Mutating a nanobody against a Methanothrix OB-fold protein

The target is an OB-fold nucleic acid binding domain protein from an unclassified Methanothrix, possibly just one domain of it: MRNIGYEGKMVVIEGIIETECPSGCWFIVNDDTGSIYVDILPSNFVIPQKRGEDAKVYGEVVIKDGDPMIIGKMVKISGEIYQ

The starting nanobody, which is the first baseline, is: QVQLQESGGGLVQPGGSLRLSCAASGSISSNNFMGWYRQTPGNQRELVATIPSFGGTDYADSLKGRFTISRENAENTVYLQMNSLKPEDTAIYYCKYAPLVVFGSGGKYWGQGTQVTVSS

Modelled complex:
């Protein structure tokens, strides 16, 4: 079955932060399915530099110019919540 | 399928410079992530620098200011400019490519590595 409903859906993903922008406004998370781009700038918060740490992300799936990504609404790292 | 071809490694004196190149070919996604990692015997690969296709850069803290990652206009080739090289920079340098996905298997691809040796 093709997954037809993810765009616009709120999801929770979890993985290891591989890279992030210097100001903490976006990052790339690795999970067991691949590398996922998370942008948090539209949500008006940032995260500190946490490369290598496990992150849990609550956010909205969007398609931008054919490219899937997540707009992060809340990020949890090592018990700390950023939102 | 993606193939990665690294080049530019070699022997250099302390304080010297090298420029590494990595060209990706095959079924390249326009929305991707590329970077350089390095590995010494008996240790895990460690991040050197990354640059996603949409821009931005991330560096290992200890290497910031000495190393610069960049992408060419084609965005299928990344470079690592390494300045002020030290003996502790001696390692095999690997290029990594991964498409950016949300749900689904994107995979991760590694080059075969290029040796960088810094010794007097």
């Amino acid at each position: 079955m093709r997954n037809i409903g993810y765009e616009g859906k709120m999801v929770v993903i979890e993985g290891i932060i591989e890279t992030e922008c210097p100001s903490g406004c976006w990052f790339i998370v690795n999970d067991d399915t691949g590398s996922i781009y998370v942008d948090i700038l539209p949500s008006n918060f940032v995260i500190p530099q946490k490369r290598g740490e496990d992150a849990k992300v609550y956010g909205e799936v969007v398609i931008k110019d054919g490219d899937p990504m997540i707009i992060g609404k809340m990020v949890k790292i090592s018990g700390e919540i950023y939102q | 399928q993606v193939q990665l071809q690294e080049s530019g490694g070699g022997l250099v004196q302390p304080g010297g410079s090298l420029r590494l190149s990595c060209a990706a070919s095959g079924s390249i996604s326009s929305n991707n992530f590329m970077g350089w990692y390095r590995q010494t015997p008996g240790n895990q690969r460690e991040l050197v620098a990354t640059i996603p296709s949409f821009g931005g850069t991330d560096y290992a803290d200890s290497l910031k200011g000495r190393f610069t990652i960049s992408r060419e206009n084609a965005e299928n080739t990344v470079y690592l400019q390494m300045n002020s090289l030290k003996p502790e920079d001696t390692a095999i340098y690997y290029c990594k490519y991964a498409p950016l996905v949300v749900f689904g298997s994107g995979g991760k691809y590694w080059g075969q590595g290029t040796q960088v040796t810094v010794s007097s």

The site is mostly β-strand surface. Numbering each chain sequentially, the nanobody's CDR1, CDR2 and framework meet target Glu18, Thr19, Trp26, Ile28 and Arg51. CDR3 runs along target Thr33 to Ser35 and reaches a hydrophobic patch around Val61 and Ile70. The structures, and every gain, loss or tie described here, are computational estimates rather than measurements.

The first variant combines T50R in CDR2 with L100S in CDR3, and predicted binding is far weaker. Binder Thr50 hydrogen-bonds to target Thr19, while Leu100 packs against target Ile28 and Ser35. The variant cannot be placed reliably. Arginine may crowd the threonine's spot and serine gives up hydrophobic surface, so either could be responsible.

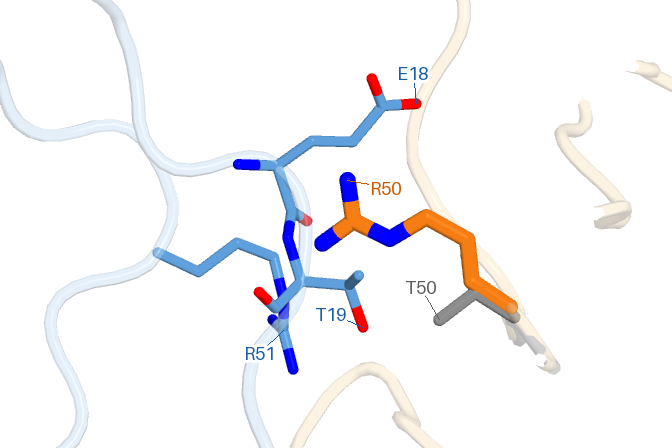
T50R overlaid on the baseline pose near target Glu18, Thr19 and Arg51, with the old side chain gray, the new one orange and the target blue. The close-ups each come from a single predicted structure, whose polar contacts are dashed; a bond that most other predictions lack is treated as absent in the text.

G106Y, in CDR3, is disfavored by the calculation. Binder Gly106 makes a backbone-to-backbone hydrogen bond with target Thr33, and with tyrosine the binding mode becomes uncertain. Such a close approach may depend on glycine's small size or flexible backbone.

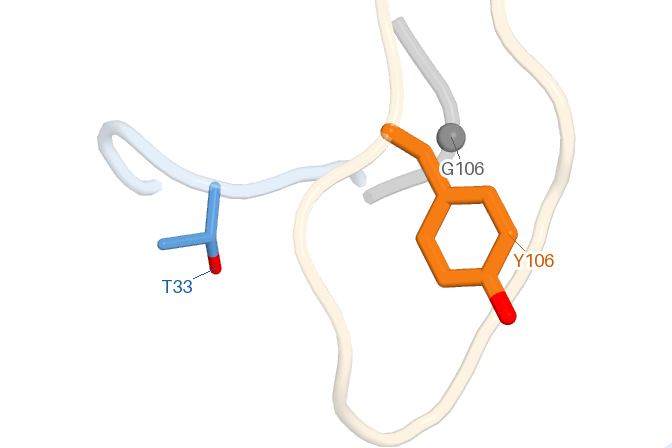
G106Y beside target Thr33.

Pairing A98S with V101S is expected to reduce affinity sharply. Binder Ala98 only grazes target Ser35, whereas Val101 pairs backbones with it. No dependable complex emerges. Serine keeps those backbone atoms but favors an extended strand less than valine does, which could matter, though A98S may contribute too.

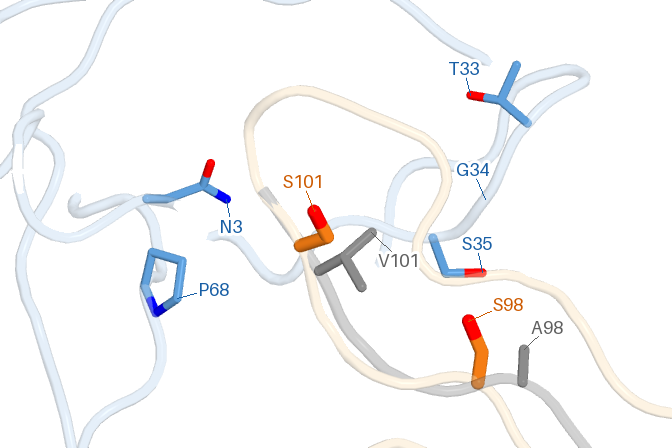
V101S and A98S near target Thr33, Gly34, Ser35 and Pro68.

For T57V in CDR2, the predicted effect is essentially neutral. Threonine and valine are similar in shape, and both just brush target Pro22, so the hydroxyl seems to do little for the interface. The baseline keeps Thr57.

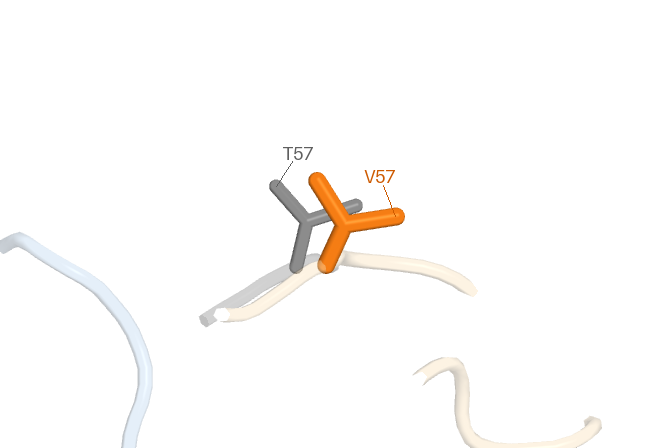
T57V, with no target residue near enough to be drawn.

G55F with V101N gives a much poorer predicted binder. Binder Gly55 sits at the edge of target Trp26, and Val101 again supplies the backbone pairing with Ser35. The model finds no convincing arrangement. A bulky ring could distort CDR2, or asparagine could unsettle the CDR3 strand.

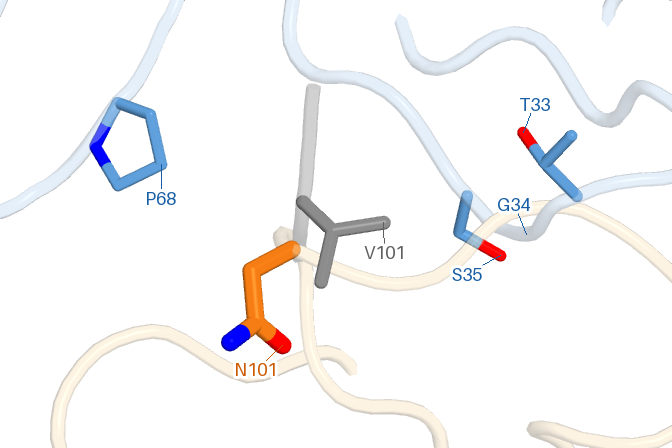
V101N overlaid on the baseline pose near target Thr33, Gly34, Ser35 and Pro68.

F33Y in CDR1 plus D58A in CDR2 is favored by the calculation and becomes the baseline. Like phenylalanine, binder Tyr33 packs on target Glu18 and Ile28, but it trades Thr19 for packing and a hydrogen bond with Ser35. Ala58 gives up the aspartate's hydrogen bonds to target Thr19 and Glu20 and its salt bridge with Arg51. Elsewhere, binder Leu100 gains target Tyr37, Pro52 leaves Ile28, and Tyr59 loses its backbone bond to Arg51. The polar network around Asp58 appears dispensable here, although neither mutation can be credited alone.

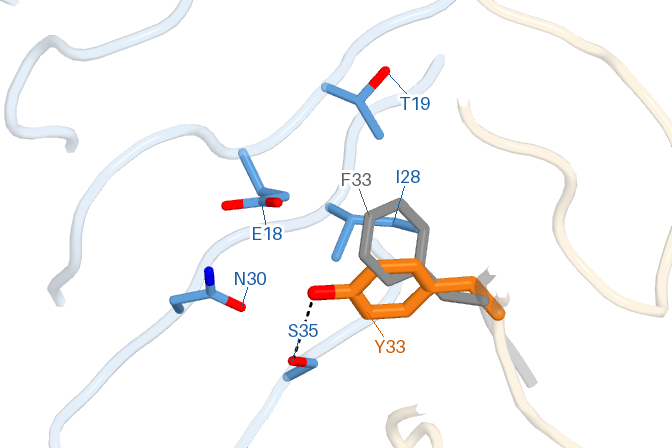
F33Y among target Glu18, Thr19, Ile28, Asn30 and Ser35.

With F103M and G104Y together in CDR3, the predicted effect is strongly negative. In the baseline, binder Phe103 rests on target Tyr6 and Val11, and the Gly104 backbone hydrogen-bonds to Thr33. The variant has no well-defined pose, perhaps from losing the flat aromatic face, crowding the glycine position, or both.

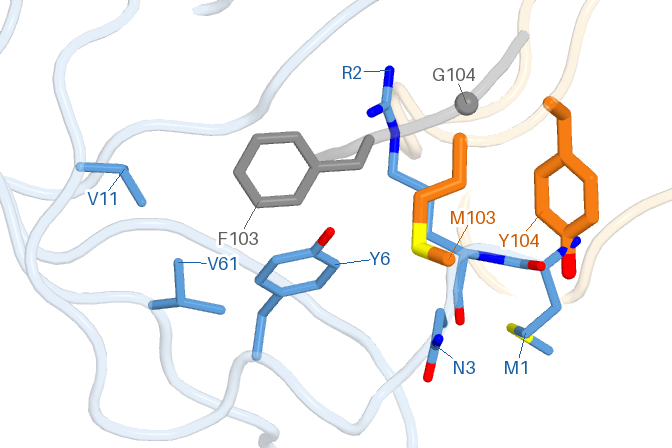
F103M and G104Y overlaid on the baseline pose near target Asn3, Tyr6, Val11 and Val61.

G106L is heavily disfavored by the calculation. Binder Gly106 still pairs with the backbone of target Thr33, and leucine, like tyrosine, leaves the docking unresolved. Both results suggest little tolerance for a large side chain here.

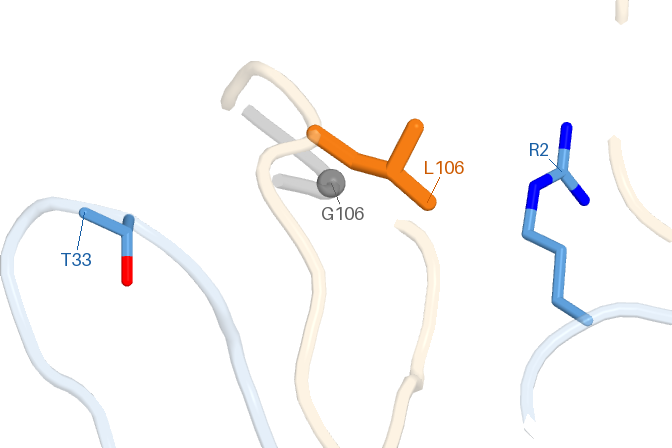
G106L near target Arg2 and Thr33.

Predicted binding is weaker for P99L with V101E. Binder residue 99 skims target Ser35 either way. Glu101 retains the backbone bond to Ser35 but loses valine's packing on Gly34, while binder Phe103 gains a backbone bond to target Asn3. The strand pairing can thus survive without valine, and the cost may lie in the lost packing or in removing proline's rigidity.

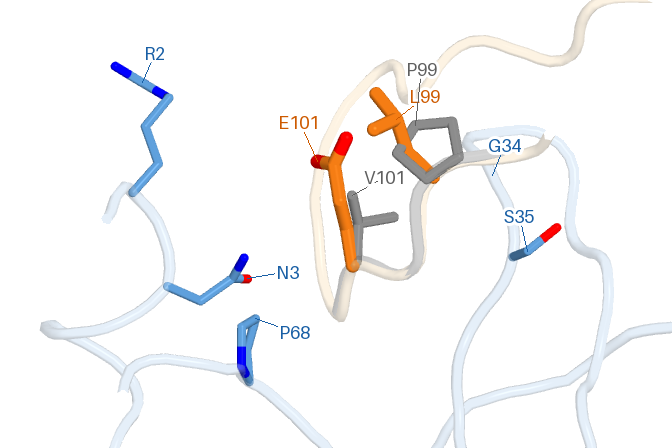
V101E and P99L near target Arg2, Asn3, Gly34, Ser35 and Pro68.

Y33R with V102I is expected to reduce affinity greatly. Binder Tyr33 covers target Glu18, Ile28 and Ser35, while Val102 nestles against Pro68, Met69 and Ile70 and makes a backbone bond to Arg2. The new contacts cannot be modelled with confidence. Isoleucine adds only one carbon, but the ring at 33 goes too, so the blame cannot be assigned.

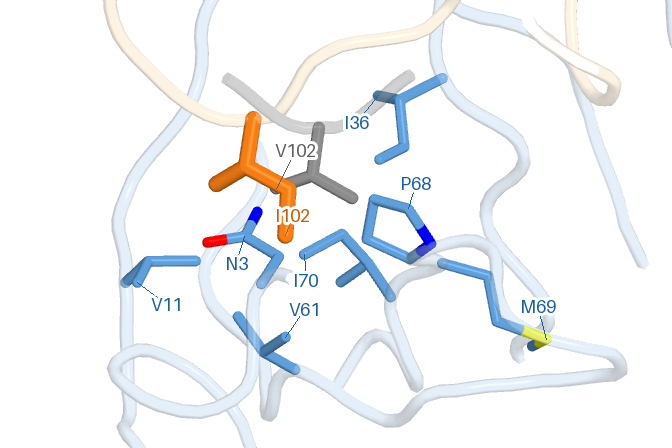
V102I among target Val11, Ile36, Val61, Pro68, Met69 and Ile70.

V102Y on its own makes a far poorer predicted binder. Valine's fit against target Pro68, Met69 and Ile70 gives way to an uncertain pose, plausibly because the patch cannot accommodate an aromatic ring.

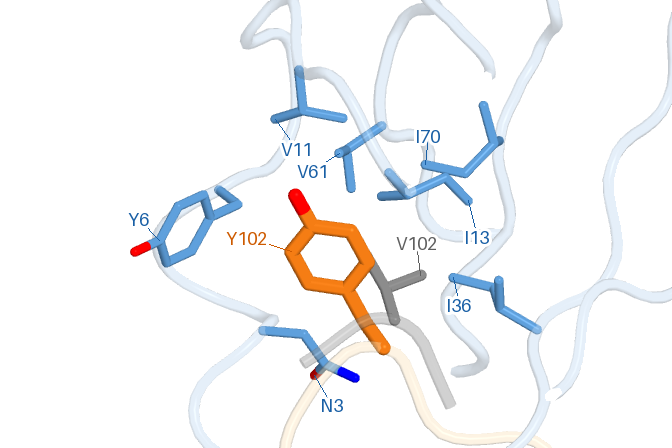
V102Y among target Tyr6, Val11, Ile13, Ile36, Val61 and Ile70.

The predicted effect of V102R is strongly negative as well. Again no trustworthy complex results. Arginine brings length and charge to a nonpolar spot, and every replacement tried here is larger than valine, consistent with a tight size limit.

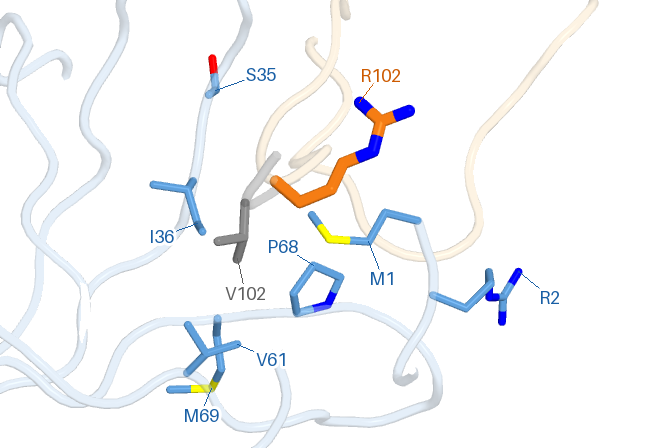
V102R near target Arg2, Ile36, Val61, Pro68 and Met69.

Combining G56M in CDR2 with V101S leaves predicted binding much weaker. Binder Gly56 hardly reaches target Trp26, while Val101 lies on Gly34 and bonds to the Ser35 backbone. The variant's placement is unclear. V101S has now accompanied large drops with different partners, which casts suspicion on it without isolating it.

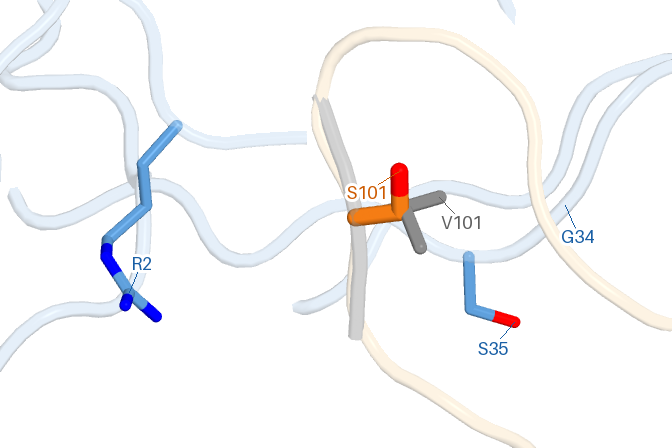
V101S near target Arg2, Gly34 and Ser35.

P52T in CDR2 is expected to enhance affinity, and it joins the baseline. Binder Pro52 packs on target Trp26, whereas threonine only brushes Ile28, and binder Phe54 also comes off Trp26. The contacts do not explain the gain. One possibility is that the loop relaxes without proline.

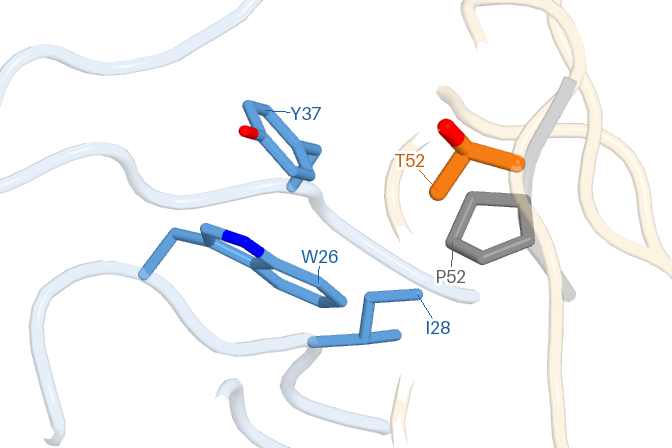
P52T near target Trp26, Ile28 and Tyr37.

Y33N with S105A is strongly disfavored by the calculation. Binder Asn33 keeps target Ile28 but loses the ring's packing on Glu18 and Ser35. Binder Thr50 also loses its hydrogen bond to target Thr19, which Leu47 now packs against. Residue 105, in CDR3, remains at the fringe of target Thr33, so the smaller side chain at 33 is the likelier cause.

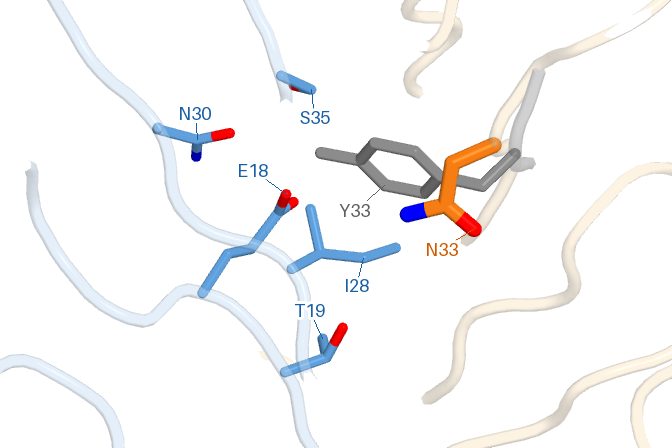
Y33N among target Glu18, Thr19, Ile28, Asn30 and Ser35.

S105R with K108E, both in CDR3, yields a better predicted binder and is carried forward. Binder Arg105 grazes target Thr33 just as serine does, and Glu108 drops lysine's faint touch on Asn30. No new contact accounts for the result. Loop shape or longer-range electrostatics might be involved.

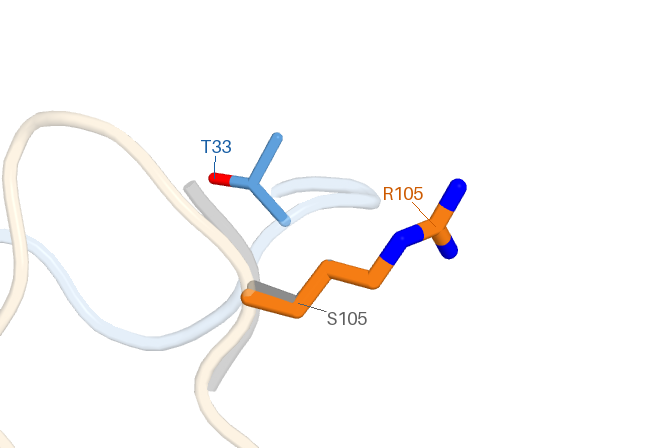
S105R beside target Thr33.

For Y33D with L100V, predicted binding falls steeply. Binder Tyr33 and Leu100 both cover target Ile28 and Ser35, with the leucine also reaching target Tyr37. The variant has no reliable binding mode. Both mutations shrink that cover, and aspartate may also be repelled by target Glu18.

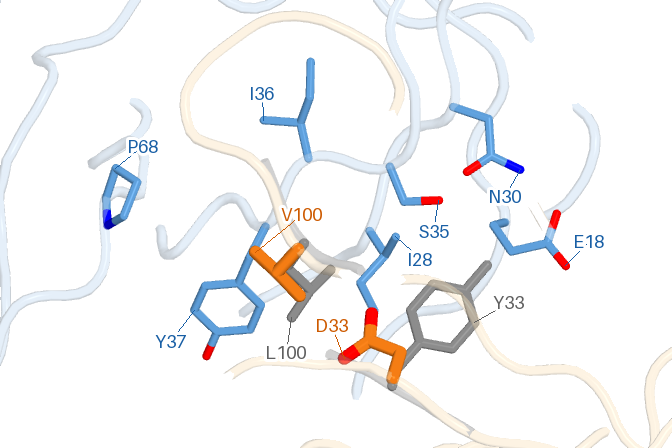
L100V and Y33D overlaid on the baseline pose near target Glu18, Ile28, Ser35 and Tyr37.

The best design carries F33Y, P52T, D58A, S105R and K108E. It has a confidently modelled interface and is a far better predicted binder than the start: QVQLQESGGGLVQPGGSLRLSCAASGSISSNNYMGWYRQTPGNQRELVATITSFGGTAYADSLKGRFTISRENAENTVYLQMNSLKPEDTAIYYCKYAPLVVFGRGGEYWGQGTQVTVSS

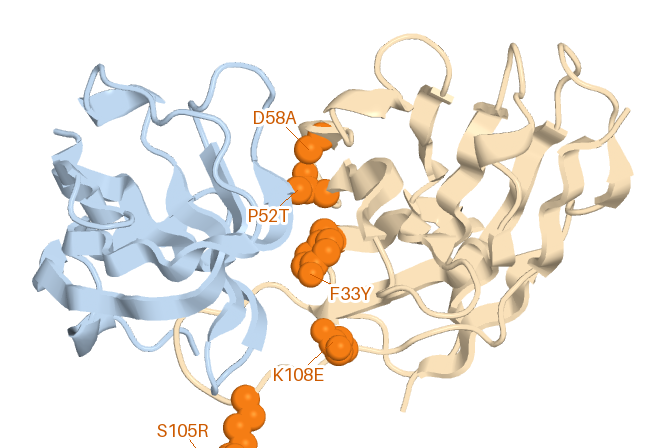
The final complex, with the target pale blue, the binder pale orange and the changed side chains as orange spheres.

For this target, the predictions favor a CDR3 that pairs backbones with target Ser35 and Thr33, through binder Val101 and Gly106, and sets a small branched hydrophobe, Val102, against target Val61, Pro68, Met69 and Ile70. They also favor an aromatic at binder 33 and leucine at 100 over target Ile28 and Ser35, and Phe103 against Tyr6, though these were only changed in pairs. Polar contacts persist from binder Thr50 to target Thr19, and from binder Tyr37 and Lys96, neither of them mutated, to target Glu18.

The calculations argue against bulk at binder 102 or 106 and, less directly, against polar replacements at 101 or losing the ring at 33. They leave more freedom at 52, 57, 58, 105 and 108, and require neither the salt bridge to target Arg51 nor packing on Trp26.